Scientist: The target is a LiaF-like C-terminal domain-containing protein from Bacillota: MKIKNLFIGATAVFITGMALYHATVIKKAKNFDASLNKDPDSLDETILYGGKMKDYKDQPMQDVKIGAFFGGMQLDFSDIITEKDHYQMDITIQNGGLNIIVPDRFKLKIDDTCKIGGIADNTVCCDPDNSVTLAVFADITCGGLNFENAPN

The starting design is an 89-residue minibinder: SEVESLFRAIVEEVVEVIFDLIEVGDFETAVLLLFFLYFLVASILEAANNDDDDDDVEKMVRMNYKFTQPFLNPLRRRVRRRRRRRRRR

Co-folded model of the target and the binder:
């Protein structure tokens, strides 16, 4: 009887903790969505549950905010049009993942905070002296972030 | 198929790390990775339903493989560190 009550109590605490974590991530996703650029030509993207793939072909590059919450995205910037030599990319990931494809003229400068997770930079800048700098600011609580160039 | 094999590999790698985390007593991190696995599988099953014209299941699986790798490597290091602490006792 006493051991069964301890098991039931521990299970209830565990389930409550899981529900609170889930609710916390939902709130963070909503706050993130409220911060996005709502203009029709915005490159900003977020995902809450599921998966998404987007190709920014022939769109002008801009400073961009990207969020992934309980989900994943692949964002393809390989055919993006650049008019400046510096752009900022703000990334937020909580229980999710991102695969970001960039042209080889991009030089990535990554500044990250990872609690549980990591970032892989699998890009190569072909011409660093004639490059576009992408300043990446990534806040990852639980998840993975991969940068790569387009396949040849 | 090659896609089924890749999906199985992703799930097996994540599950292996979950059990390693439990073995070393890192239950909080194991639960977070279980959340990740749940939503990863849910997103692929949604794509396989084909009610959504957005994406190929193959593309979704390959995308998930790519970002899961940088996620798992730090967790493997975390397990190795905790195993070393136990061996010193």

Where do they meet?

Colleague: The target offers glycine-rich strands and loops, including Gly50, Gly72, Gly97 and Gly118, beside a helix bearing Phe14, Met18, Tyr21 and His22. The binder's second helix lies against that helix and nearby loops, while its third runs across the strands. These complexes are computer models, so both structures and binding outcomes are predicted rather than measured.

Scientist: How would binding shift if the binder took on M63Y?

Colleague: It would likely weaken sharply. Met63, on the binder's third helix, rests against the target's Met53, Gly72, Met73 and Gln74. With tyrosine, no reliable bound arrangement emerges. A flexible methionine may fit where a rigid ring cannot. The starting design remains the parent sequence, the best so far and the base for each edit.

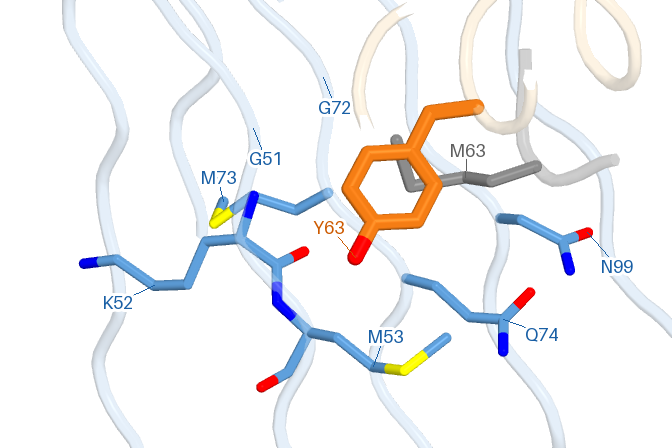
M63Y is shown with the old side chain in gray, the new one in orange and target residues, including Met53, Gly72, Met73 and Gln74, in blue. Only one of the repeated predictions is pictured each time, with dashes for its possible hydrogen bonds; the text goes by what most predictions agree on, which may be fewer bonds.

Scientist: Where does the N64Y candidate land relative to the parent sequence?

Colleague: Above it in the predictions, so N64Y is carried forward. The binder's Asn64, also on the third helix, has no lasting contact with the target. Tyrosine forms a hydrogen bond to the backbone of target Gly50, probably because it spans a gap that asparagine is too short to cross.

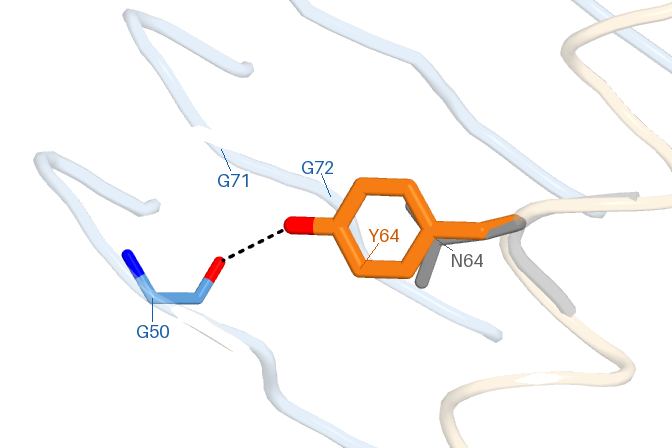
N64Y is shown with target Gly50, Gly71 and Gly72.

Scientist: Is the F39M candidate a tighter or a looser binder than this new parent?

Colleague: Looser, by prediction. Phe39, on the binder's second helix, sits among the target's His22, Tyr49 and Phe70. Methionine keeps Phe70 and reaches Gly71 but gives up the other rings, and the backbone hydrogen bond from binder Phe36 to target Asn95 disappears. This aromatic patch seems to prefer an aromatic partner.

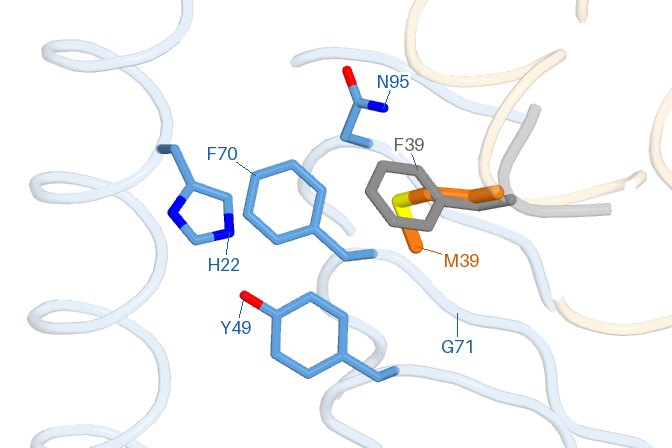
F39M is shown with target His22, Tyr49, Phe70, Gly71 and Asn95.

Scientist: What would M63R do to binding?

Colleague: It would probably weaken it greatly. The binder's Met63 nestles against target Met53 and Met73, whereas the arginine version cannot be placed with confidence. Burying a charge there may be costly. Like tyrosine, arginine is also larger and more polar than methionine, which could explain both results.

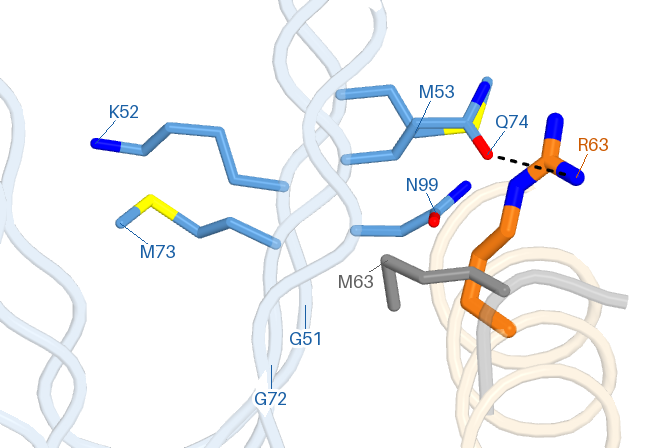
M63R is shown with target Met53, Gly72, Met73 and Gln74.

Scientist: Where does K66Y fall against the parent sequence?

Colleague: Far below it, as modelled. Lys66, on the binder's third helix, touches target Asn99 and forms a salt bridge with target Glu148. Tyrosine leaves the binder's position uncertain. Losing the charge pairing is a plausible cause, though the ring's bulk could matter too.

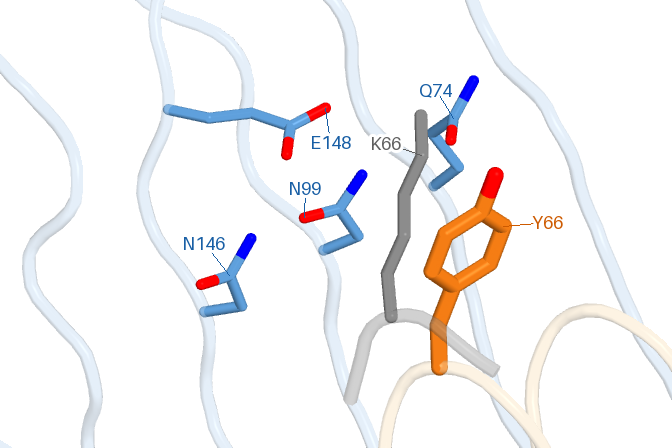
K66Y is shown with target Gln74, Asn99, Asn146 and Glu148.

Scientist: Does P70A make a tighter or a looser binder?

Colleague: Neither; predicted affinity is about the same, so the parent stays. Pro70, on the binder's third helix, shares a backbone hydrogen bond with target Gly118 and lies against Ile119 and Ala120. Alanine touches target Gly144 instead, and binder Lys66 picks up target Asn146. The binder's Leu32 and Phe36 lose their backbone bonds to target Asn95, and Leu32 leaves target Cys142. The contacts don't explain why these losses cost so little.

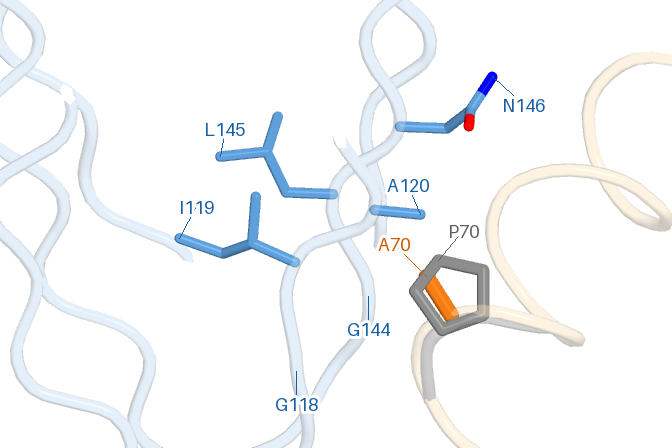
P70A is shown with target Gly118, Ile119, Ala120 and Gly144.

Scientist: How would binding respond to F36M?

Colleague: It would likely become much weaker. Phe36, on the binder's second helix, covers target Gly96 and makes that backbone bond to Asn95. Methionine keeps only the Gly96 contact, and binder Leu32 parts from target Cys142. P70A tolerates those same losses, so the cause may instead be the missing ring, whose flat face suits the exposed backbone of a glycine.

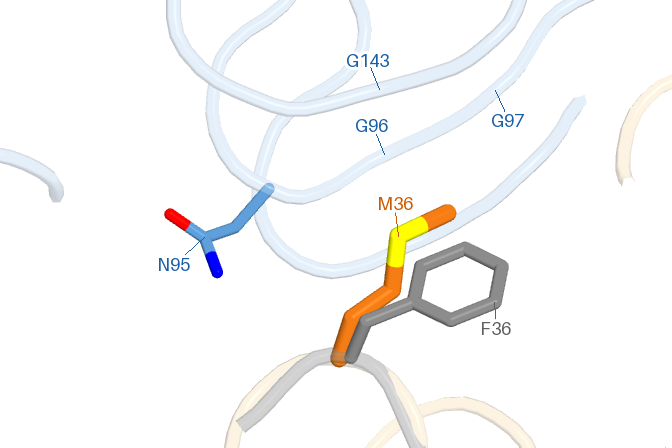
F36M is shown with target Asn95, Gly96, Gly97 and Gly143.

Scientist: Where does the P70Q candidate land?

Colleague: Far below the parent sequence in the predictions. The binder's proline fits against target Gly118, Ile119 and Ala120, but glutamine yields no trustworthy complex. Since alanine is tolerated, the longer, polar side chain may simply lack room.

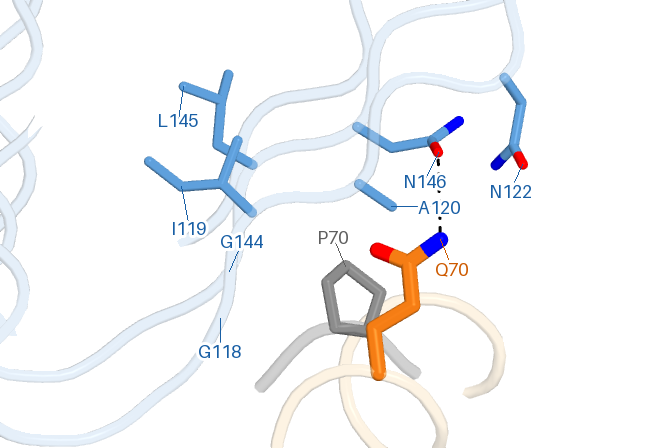
P70Q is shown with target Gly118, Ile119, Ala120 and Asn122.

Scientist: Is M60E tighter or looser than the parent?

Colleague: It is expected to be looser. Met60, on the binder's third helix, leans on target Gly51, while glutamate only grazes Gly51 and Met53. Binder Leu32 also loses target Cys142, and binder Phe36 its bond to target Asn95. A carboxylate probably prefers water to this largely nonpolar surface.

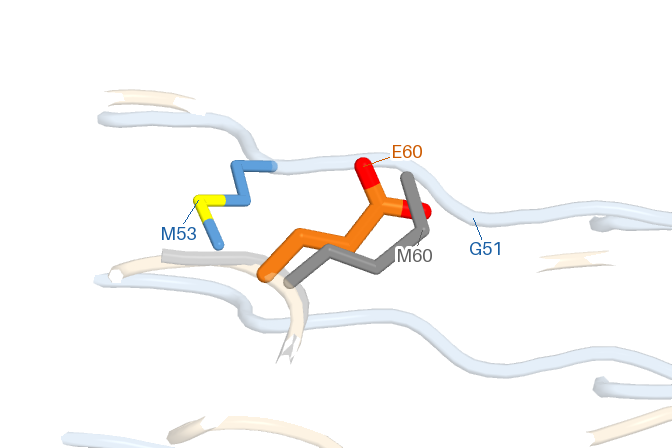
M60E is shown with target Gly51 and Met53.

Scientist: How would binding shift with F67I?

Colleague: It would probably strengthen, and F67I joins N64Y in the parent sequence. Phe67, on the binder's third helix, contacts target Gly72, Gly97, Leu98 and Gly144. Isoleucine releases Gly72 and keeps the rest. Binder Tyr64 now settles against Gly72 and hydrogen-bonds to its backbone, while binder Pro70 gains target Gly144. The smaller hydrophobic side chain seems to make room for the tyrosine a helical turn away.

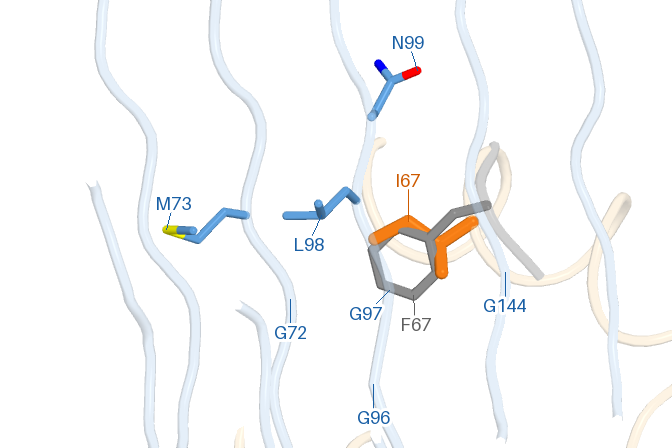
F67I is shown with target Gly72, Gly97, Leu98 and Gly144.

Scientist: Where does F71Y stand relative to that updated parent?

Colleague: Roughly on par, as computed, so it isn't kept. At this spot on the binder's third helix, either ring lies against target Ile116, Gly117, Cys142 and Gly143. The added hydroxyl finds no new partner, and binder Leu32 loses its backbone bond to target Asn95. The shared ring presumably does the work.

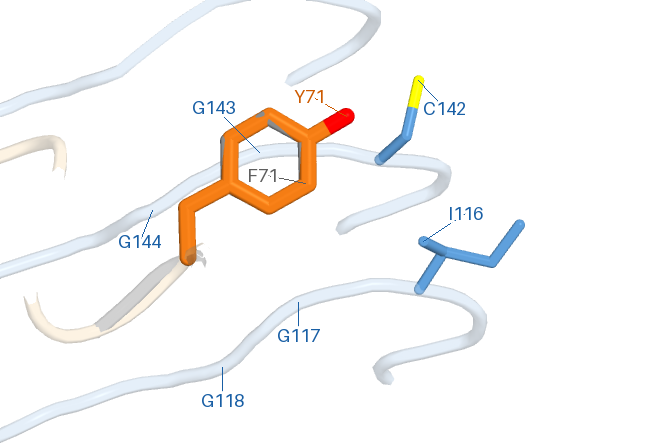
F71Y is shown with target Ile116, Gly117, Cys142 and Gly143.

Scientist: Is the M60F candidate tighter or looser?

Colleague: Neither; modelled affinity about matches the parent's, and the binder keeps Met60. Phenylalanine extends the contact from target Gly51 to Lys52 and Met53, and binder Ser43 gains a hydrogen bond to the Gly51 backbone. Extra contacts need not bring a benefit. Taken with M60E, this suggests that being nonpolar matters more here than exact shape.

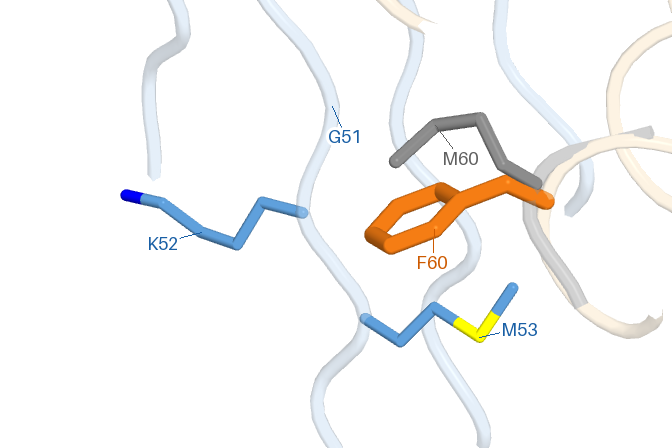
M60F is shown with target Gly51, Lys52 and Met53.

Scientist: What would happen to binding with F39G?

Colleague: It would likely weaken. The binder's Phe39 engages target His22, Tyr49 and Phe70, whereas glycine merely brushes Phe70. As with methionine, the missing ring is the likely reason, and glycine may also make the helix less stable.

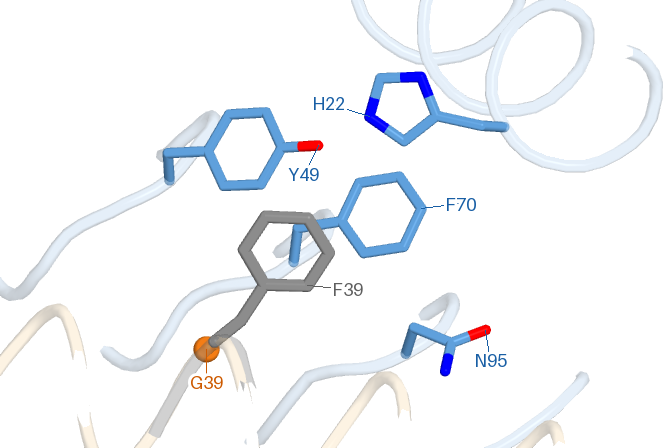
F39G is shown with target His22, Tyr49, Phe70 and Asn95.

Scientist: Where does S43P land against the parent sequence?

Colleague: Below it, by prediction. Ser43, on the binder's second helix, touches target Gly50, and so does proline, but binder Phe36 loses target Gly96. Proline lacks the backbone amide hydrogen that helps hold a helix together, so it may distort this one enough to displace Phe36.

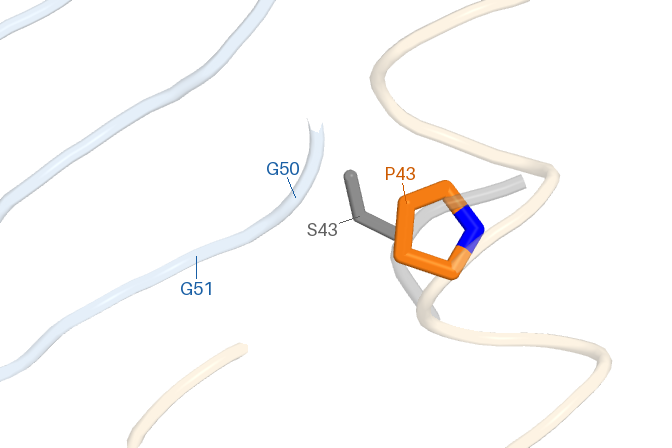
S43P is shown with target Gly50 and Gly51.

Scientist: Does P70L bind more tightly or more loosely than the parent?

Colleague: Much more loosely, according to the predictions. Leucine retains proline's backbone bond to target Gly118 and its contacts with Ala120, Gly144, Leu145 and Asn146, but loses Ile119. Binder Lys66 no longer rests against target Asn99 and Glu148, and binder Phe36 leaves target Gly96. Alongside alanine and glutamine, this points to a size limit, with larger side chains perhaps prying the surfaces apart.

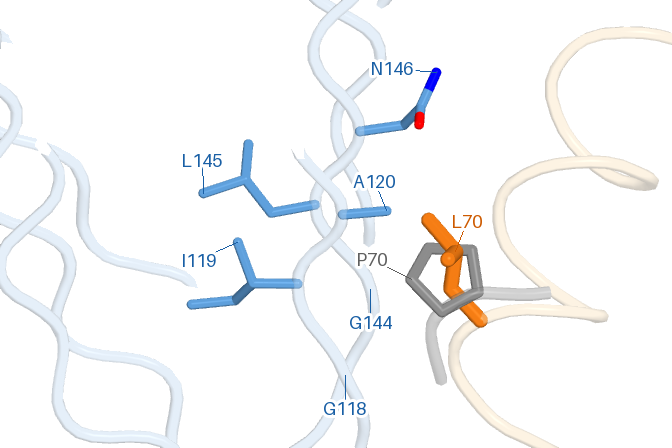
P70L is shown with target Gly118, Ile119, Ala120, Gly144, Leu145 and Asn146.

Scientist: Which design comes out best overall?

Colleague: The one carrying N64Y/F67I, which is predicted to be far better than the start and has a confidently modelled interface: SEVESLFRAIVEEVVEVIFDLIEVGDFETAVLLLFFLYFLVASILEAANNDDDDDDVEKMVRMYYKITQPFLNPLRRRVRRRRRRRRRR

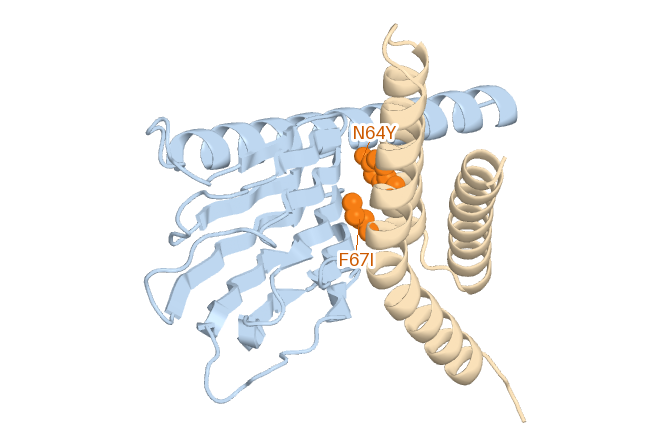
The whole final complex is shown with the target in pale blue, the binder in pale orange and the N64Y/F67I side chains as orange spheres.

Scientist: So what does this target want from a binder?

Colleague: The predictions favor side chains that fit closely over its exposed, glycine-rich backbone. On the binder's third helix, that means tyrosine at 64 to hydrogen-bond with target Gly50 and Gly72, and isoleucine at 67, whose benefit is seen only with that tyrosine already present and is untested without it. They also favor keeping methionine at 63 and lysine at 66, opposite target Glu148. Binder position 70 suits a compact proline or alanine, 60 a nonpolar methionine or phenylalanine, and 71 either phenylalanine or tyrosine.

On the second helix, they favor phenylalanine at both 36 and 39, facing target Gly96 and the aromatic patch respectively. They argue against removing those rings, or giving the binder proline at 43, glutamate at 60, a larger and more polar residue at 63, tyrosine at 66 or a long side chain at 70.